Student: How can an antibody grip a surface that mixes charged side chains, which favor water, with nonpolar ones, which favor burial? The target is the uncharacterized protein MT0529 from Mycobacterium tuberculosis: MSRPQVELLTRAGCAICVRVAEQLAELSSELGFDMMTIDVDVAASTGNPGLRAEFGDRLPVVLLDGREHSYWEVDEHRLRADIARSTFGSPPDKRLP

The starting Fv, numbered sequentially along each chain, is: VH: QVQLQESGPGLVKPSETLSLTCTVSGFSVNNGIWHWVRQAPGKGLEWLGVIVQEGVTEYNTPFTSRLTISVDTSKNQFSLKLSSVTAADTAVYYCARSLSGAFDHWGQGTLVTVSS VL: EIVLTQSPDFQSVTPKEKVTITCRASQSVDDYLHWYQQKPDQSPKLLIKHTSELASGIPSRFSGSGSGTDFTLTINSLEAEDAATYYCQQYKDDSWTFGQGTKLEIK

This is the structural model for those sequences.
Amino acid sequence: MSRPQVELLTRAGCAICVRVAEQLAELSSELGFDMMTIDVDVAASTGNPGLRAEFGDRLPVVLLDGREHSYWEVDEHRLRADIARSTFGSPPDKRLP
Amino acid sequence: QVQLQESGPGLVKPSETLSLTCTVSGFSVNNGIWHWVRQAPGKGLEWLGVIVQEGVTEYNTPFTSRLTISVDTSKNQFSLKLSSVTAADTAVYYCARSLSGAFDHWGQGTLVTVSS
Amino acid sequence: EIVLTQSPDFQSVTPKEKVTITCRASQSVDDYLHWYQQKPDQSPKLLIKHTSELASGIPSRFSGSGSGTDFTLTINSLEAEDAATYYCQQYKDDSWTFGQGTKLEIK
């Protein structure tokens, strides 16, 4: 059973990104997922422009296990449900929500 | 049990950089919201800034040009650098954790004196 | 920027009396207002969070009330150990701010 991976796509000087990161940090402790942030401009400048190209116009973006989960905010109810399913492994034999 | 402890030099010369480290135990630095707060002798509490993840920071407006807060995940620490210090930066420096907008854990504080 | 103004700055008090400290915000902070106690040479300690919720281990003689812009910390029967400086703090609109503090001394 691997821990769910939540990535927050960000840009420097983004106050909303800080608030979303704060909410995710508190949830990560409660729900047991790994969290990291990716600055899309830094990624582009180091040879990885894809995140900025796809998401740069709607930051911050929350990814769950590499897939877009929400943008501008945390969809907390749905994140809780998705993390609960992921914690029981793959394939899930139970539907929690 | 979450514990925070400040460390670093207690004396810094004017124009140099003040550098402090907060060591976190009993909690992963990657899962918290971490702050620096200072208190000049005989004065009130002044919020300096917050870090959630490396590069995800917000600084109090007067400090935006001089303050850098960083995290070191491998040591479970976060740190403060305040450049170009003057006597006005003499204070007790606290590290703290916030939860739901309140500071629920504080370090013991470390006095930093800026003097020739 | 939200400014928090406490009253009074200083108060000399007699044990067993009721003490009231106020905090006024320059704009509404809803109920995102928290109170701290700081004894001499010690770190601040969280007393009350979200206006009226006592933090773990805090005696029931402490209480908080208010909303929006006007908030009150009350100590219903002052003990000698309550001599300290008290701070209000808010976080609503992307800045963390403290009031200037209220120092309580025992007569």

Tutor: Every structure and outcome here is computed rather than measured, so each verdict on binding is a prediction from a modelled interface.

Student: Is binding preserved with heavy-chain V52R+Q53N and light-chain W96H?

Tutor: No, predicted binding falls sharply. Originally V52 sits against target A21 and E22, Q53 meets target M35 and T37, and W96 grazes target E22. The variant has no reliable placement, and we can't single out a culprit.

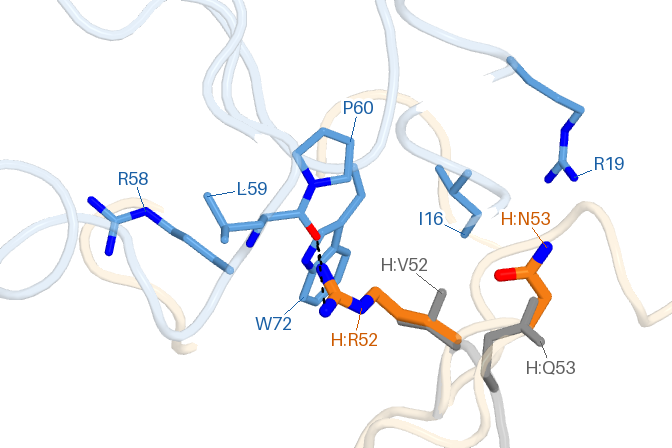
Heavy-chain V52R+Q53N near target R19, R58 and W72, with the old binder overlaid on the new pose (old side chains gray, new orange, target blue). The close-ups each come from a single predicted structure, whose polar contacts are dashed; a bond that most other predictions lack is treated as absent in the text.

Student: So if I introduce heavy-chain G55P, does binding go down?

Tutor: Probably, the prediction suggests. Unlike glycine, proline reaches target D39, and heavy-chain Q53 and E54 gain hydrogen bonds to the target strand. Those gains don't explain a decline.

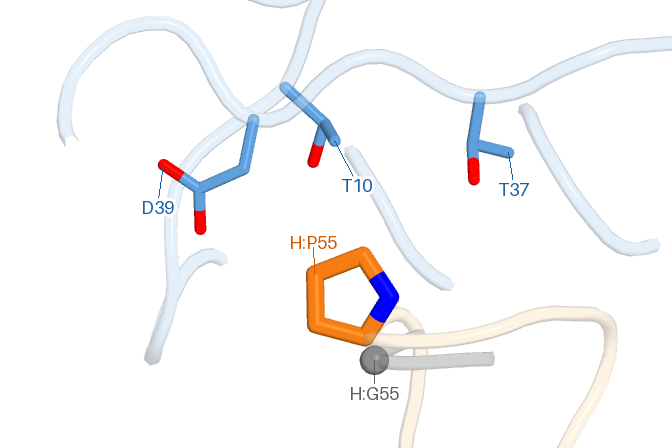
Heavy-chain G55P beside target T10, T37 and D39.

Student: Could heavy-chain F27A weaken the interaction?

Tutor: Yes, a large loss is predicted. The ring rests on target S29; alanine presumably can't fill that space, and the pose becomes uncertain.

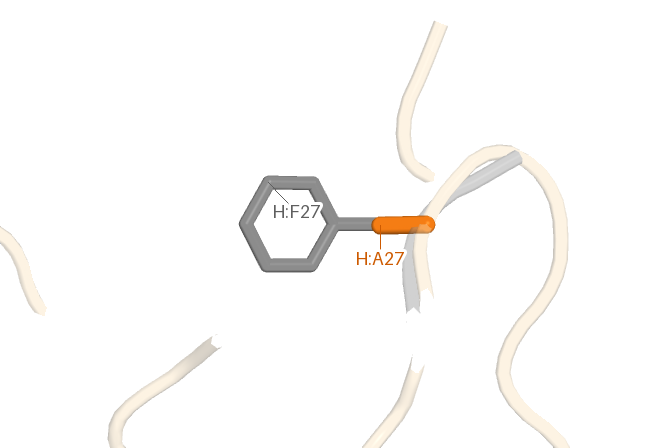
Heavy-chain F27A, old binder overlaid, with no target residue close enough to draw.

Student: Would heavy-chain G55P+L99Y be a stronger or weaker candidate?

Tutor: Neither; it is modelled as equivalent, so we keep the start. Proline adds contact with target T10 and D39, while tyrosine takes leucine's place against target E26.

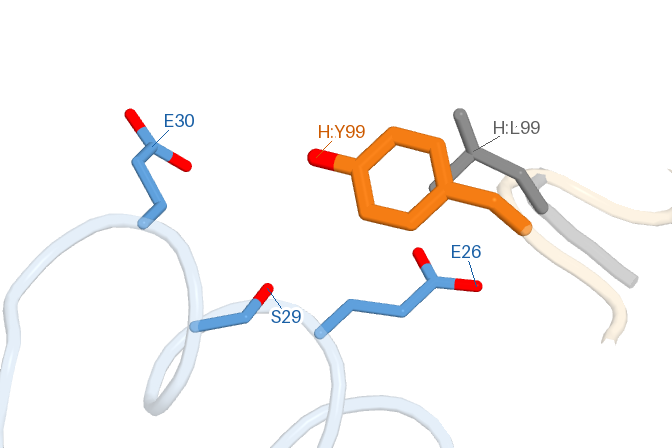
Heavy-chain L99Y beside target E26, S29 and E30.

Student: Is binding preserved with heavy-chain G55P+S100K?

Tutor: Yes, predicted binding is essentially preserved. Proline again meets target T10 and D39. Lysine keeps serine's backbone hydrogen bond to target E26 but approaches target R95, where repulsion may offset any gain.

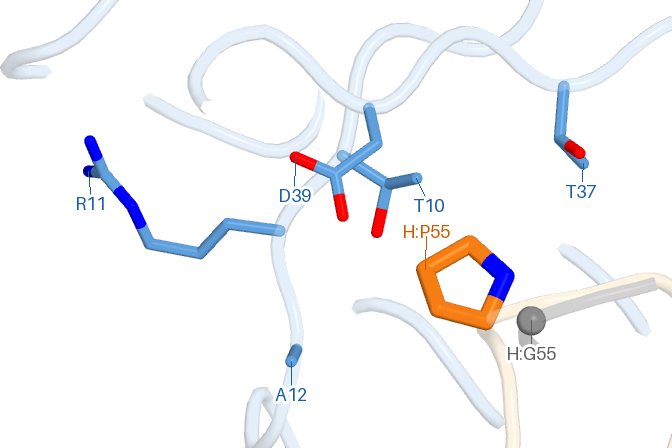
Heavy-chain G55P near target T10, A12 and D39.

Student: If I introduce heavy-chain N31I, does binding go down?

Tutor: Yes, it is predicted to drop steeply, with no dependable pose. Asparagine hydrogen-bonds to target S28, which isoleucine's nonpolar side chain cannot do.

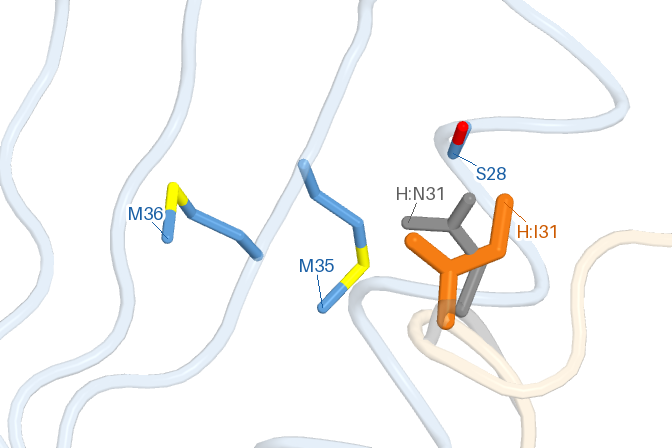
Heavy-chain N31I, old binder overlaid, near target S28, M35 and M36.

Student: Could heavy-chain N31K+E54L+T57Y weaken the interaction?

Tutor: Yes, that is the prediction. Lysine trades the bond to target S28 for a backbone bond to S29 and may be repelled by target R3, while heavy-chain F27 loses its contact. Leucine gives up a faint touch on target T37; tyrosine, like threonine, skims target V18.

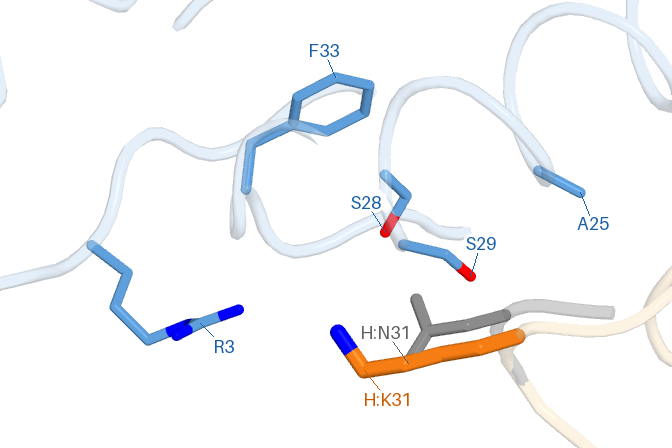
Heavy-chain N31K near target R3, S28 and S29.

Student: Would heavy-chain N31G be stronger or weaker?

Tutor: Far weaker in the prediction, with no settled pose. Glycine has no side chain to bond with target S28 and may also loosen the loop.

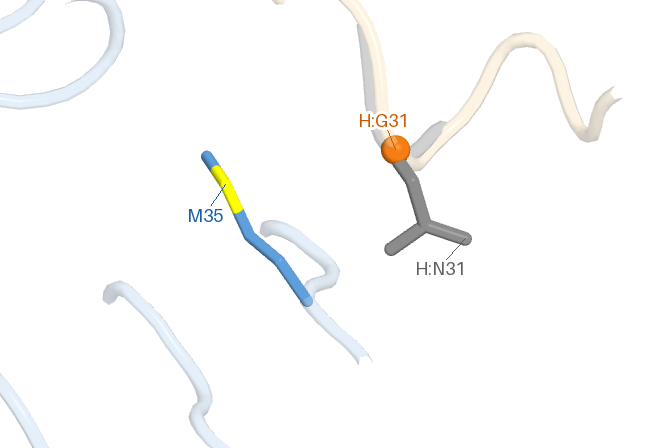
Heavy-chain N31G, old binder overlaid, near target M35.

Student: Is binding preserved with heavy-chain E58Q+L99Y?

Tutor: Preserved and improved, as modelled, making this the best design so far. Position 58 still brushes target V18 and position 99 still lies against target E26, so contacts don't explain it. Shedding a negative charge near an acidic helix might help, but neither mutation is tested alone.

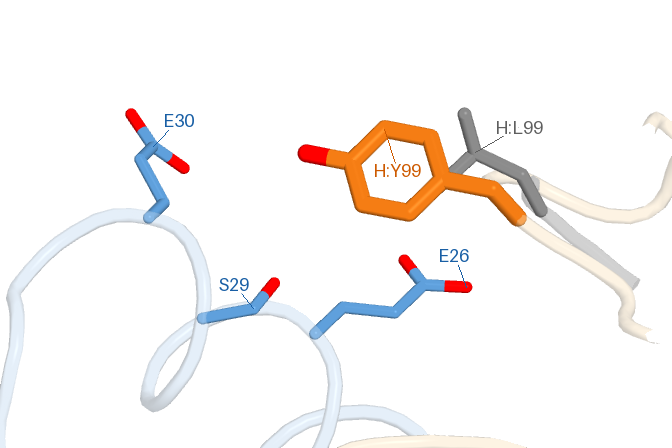
Heavy-chain L99Y with target E26, S29 and E30.

Student: If I add heavy-chain V50H and light-chain Y91I, does binding go down?

Tutor: Yes, predicted binding plunges and the placement is unreliable. Isoleucine lacks the hydroxyl tyrosine can offer its hydrogen-bond partner, target E22. Histidine may also crowd that glutamate, which valine only grazes.

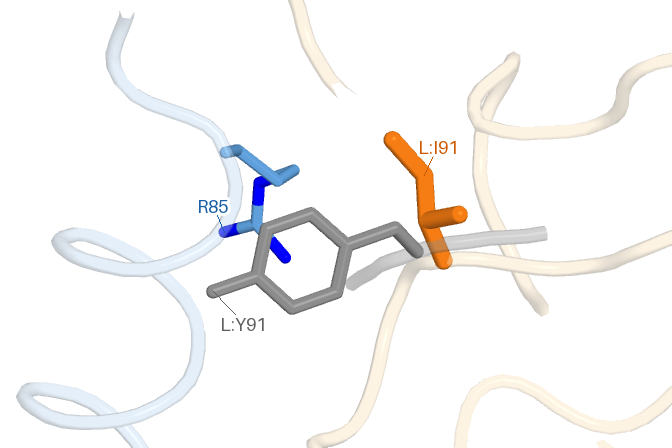
Light-chain Y91I, old binder overlaid, near target R85.

Student: Could heavy-chain G55P+S100K with light-chain W96L weaken the interaction?

Tutor: Unlikely; they are expected to strengthen it, and all three carry forward. Proline meets target D39, lysine keeps the backbone bond to target E26, and leucine drops tryptophan's faint contact with target E22. Heavy-chain Q53 now hydrogen-bonds to the backbone of target M35 and T37, and heavy-chain E54's backbone bonds to T37. The heavy-chain pair is neutral in the starting design, so W96L or the changed background may matter.

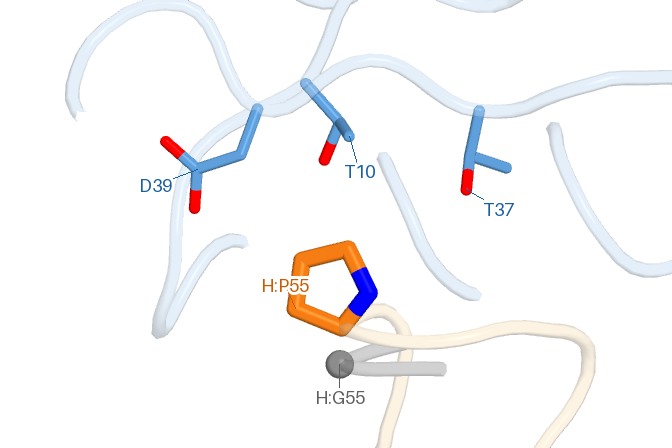
Heavy-chain G55P with target T10, T37 and D39.

Student: Would heavy-chain V52M be stronger or weaker?

Tutor: Much weaker by prediction, with no trustworthy pose. Valine fits against target A21 and E22, apparently leaving little room for long side chains like methionine or the earlier arginine.

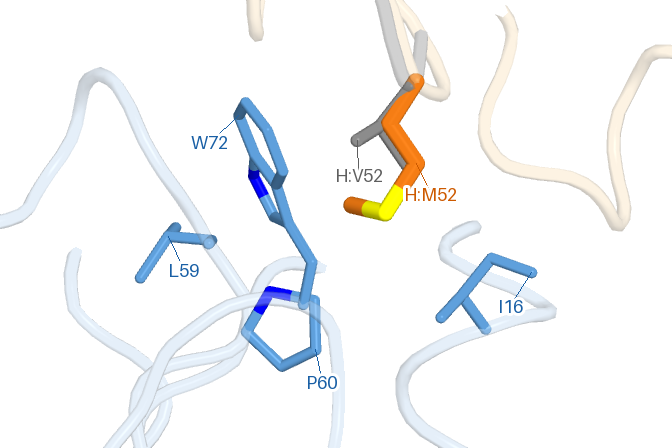
Heavy-chain V52M, old binder overlaid, near target I16, L59 and W72.

Student: Is binding preserved with heavy-chain Y99K?

Tutor: Yes, essentially, in the model. Despite its opposite charge, lysine hardly reaches target E26, where tyrosine makes firm contact. Heavy-chain Q58 and light-chain Y91 gain hydrogen bonds to target R19, while heavy-chain P55 leaves target D39. Tyrosine stays.

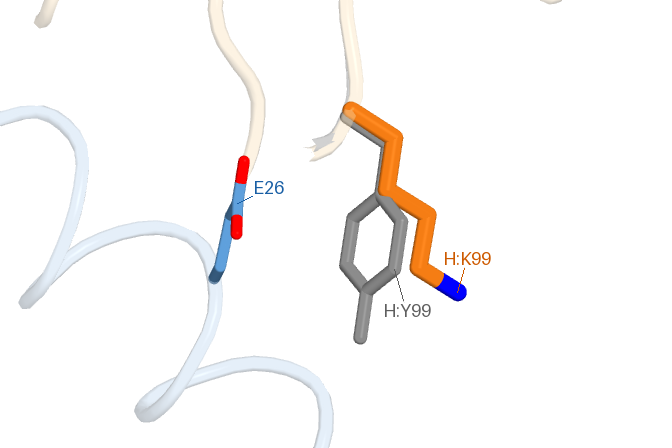
Heavy-chain Y99K beside target E26.

Student: So if I introduce heavy-chain N31Q, does binding go down?

Tutor: No, it is predicted to hold steady, though we keep asparagine. Glutamine exchanges the bond to target S28 for contact with S29, suggesting that a neutral amide matters more than that particular bond.

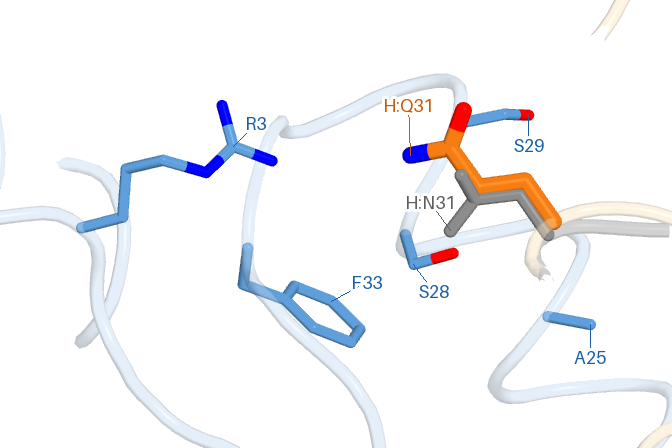
Heavy-chain N31Q near target A25, S28 and S29.

Student: Could heavy-chain Y99R weaken the interaction?

Tutor: Unlikely; computed binding stays similar, and tyrosine remains. Arginine only skims target E26, and the same bonds to target R19 appear as with lysine. Positive charge here seems to add nothing.

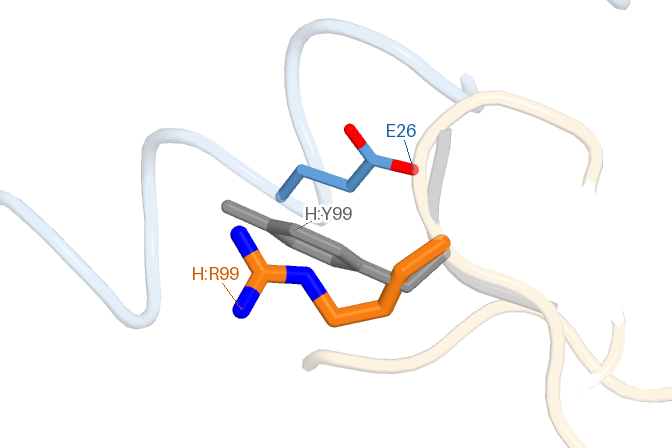
Heavy-chain Y99R beside target E26.

Student: Would heavy-chain N31S+P55K+Q58W be stronger or weaker?

Tutor: Far weaker, the model indicates. Tryptophan spreads beyond target V18 onto G13, C14 and A15, and lysine engages target T37 instead of D39. But serine loses the bond to target S28, heavy-chain F27 leaves target S29, and heavy-chain Q53 loses its strand bonds. Those losses plausibly outweigh the added surface.

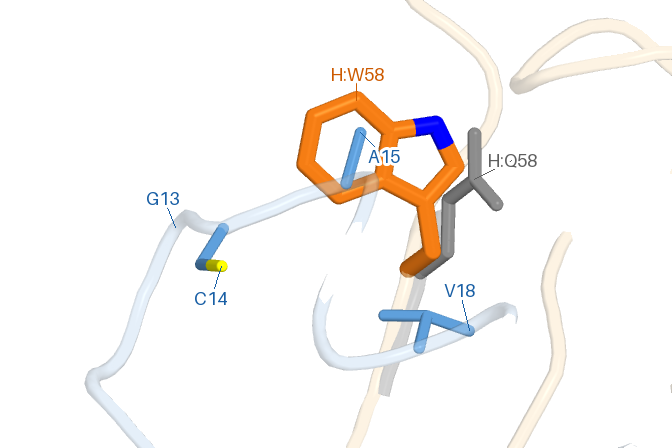
Heavy-chain Q58W with target G13, C14, A15 and V18.

Student: Is binding preserved with heavy-chain T57L?

Tutor: Preserved and slightly improved in the prediction, so this round updates the best design so far. Leucine, like threonine, merely brushes target V18. The benefit may be indirect, since heavy-chain P55 now reaches target A12 and heavy-chain V56 reaches target T10.

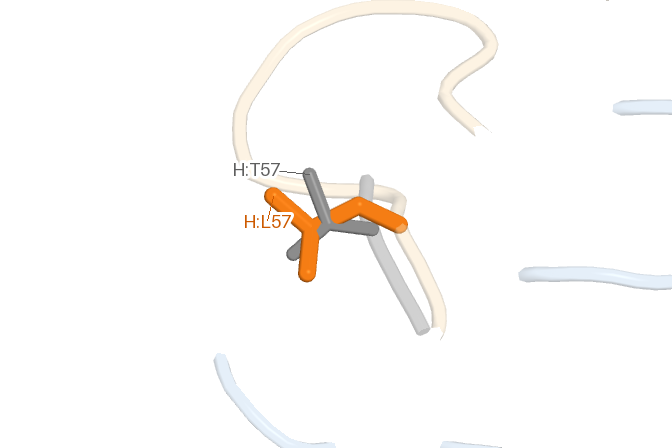
Heavy-chain T57L, with no target residue close enough to draw.

Student: If I introduce heavy-chain N31Y+Q53M+P55T, does binding go down?

Tutor: Yes, modelled binding drops. Tyrosine bonds to target D34 and R95 instead of S28. Methionine adds nonpolar contacts but loses glutamine's bonds to the target backbone, and threonine swaps proline's packing for a bond to target T37. Heavy-chain E54 also loses its bond, and heavy-chain F27 moves off target S29. The new contacts apparently don't compensate.

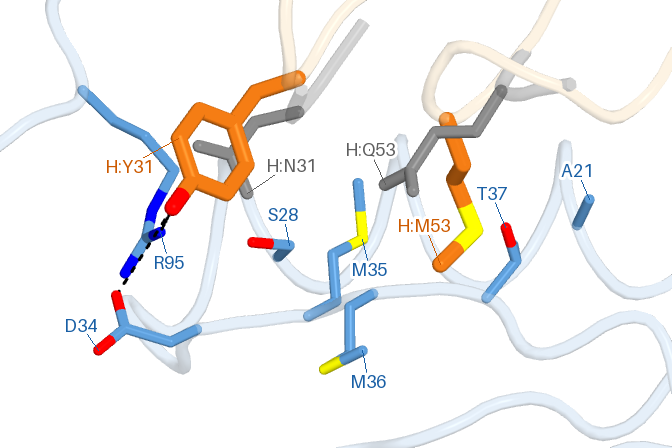
Heavy-chain N31Y+Q53M near target S28, D34, M35, T37 and R95.

Student: Which design comes out best overall?

Tutor: The one with heavy-chain G55P+T57L+E58Q+L99Y+S100K and light-chain W96L. It is predicted to bind far better than the start, with a confidently modelled interface: VH: QVQLQESGPGLVKPSETLSLTCTVSGFSVNNGIWHWVRQAPGKGLEWLGVIVQEPVLQYNTPFTSRLTISVDTSKNQFSLKLSSVTAADTAVYYCARSYKGAFDHWGQGTLVTVSS VL: EIVLTQSPDFQSVTPKEKVTITCRASQSVDDYLHWYQQKPDQSPKLLIKHTSELASGIPSRFSGSGSGTDFTLTINSLEAEDAATYYCQQYKDDSLTFGQGTKLEIK

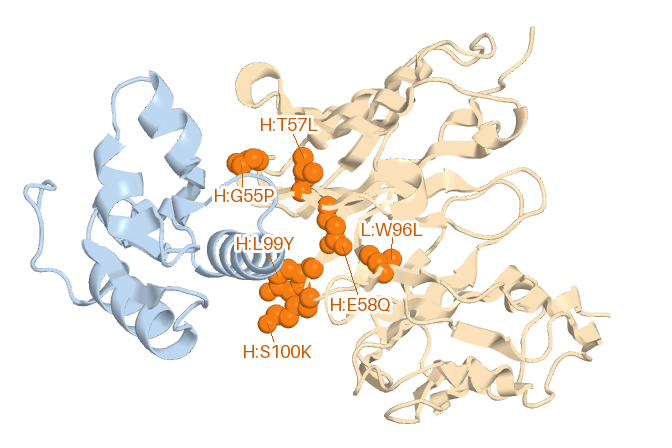
The final complex, target pale blue and binder pale orange, with mutated side chains as orange spheres.

Student: So what does this target want from a binder?

Tutor: Along the target helix, the predictions favor an aromatic ring at heavy-chain 27, a neutral amide at 31 and compact valine at 52. The favored design also keeps heavy-chain I33 against target E22 and E26, light-chain Y91 bonded to E22, and light-chain D94 salt-bridged to target R19.

Along the strands, they favor hydrogen bonds from heavy-chain Q53 and E54's backbone, with P55 and V56 packing alongside, although proline appears in an improvement only with other mutations. Heavy-chain 99 tolerates tyrosine, lysine or arginine. The predictions argue against lengthening heavy-chain 52, trimming 27, putting glycine or isoleucine at 31, and trading the strand's hydrogen bonds for more contact surface.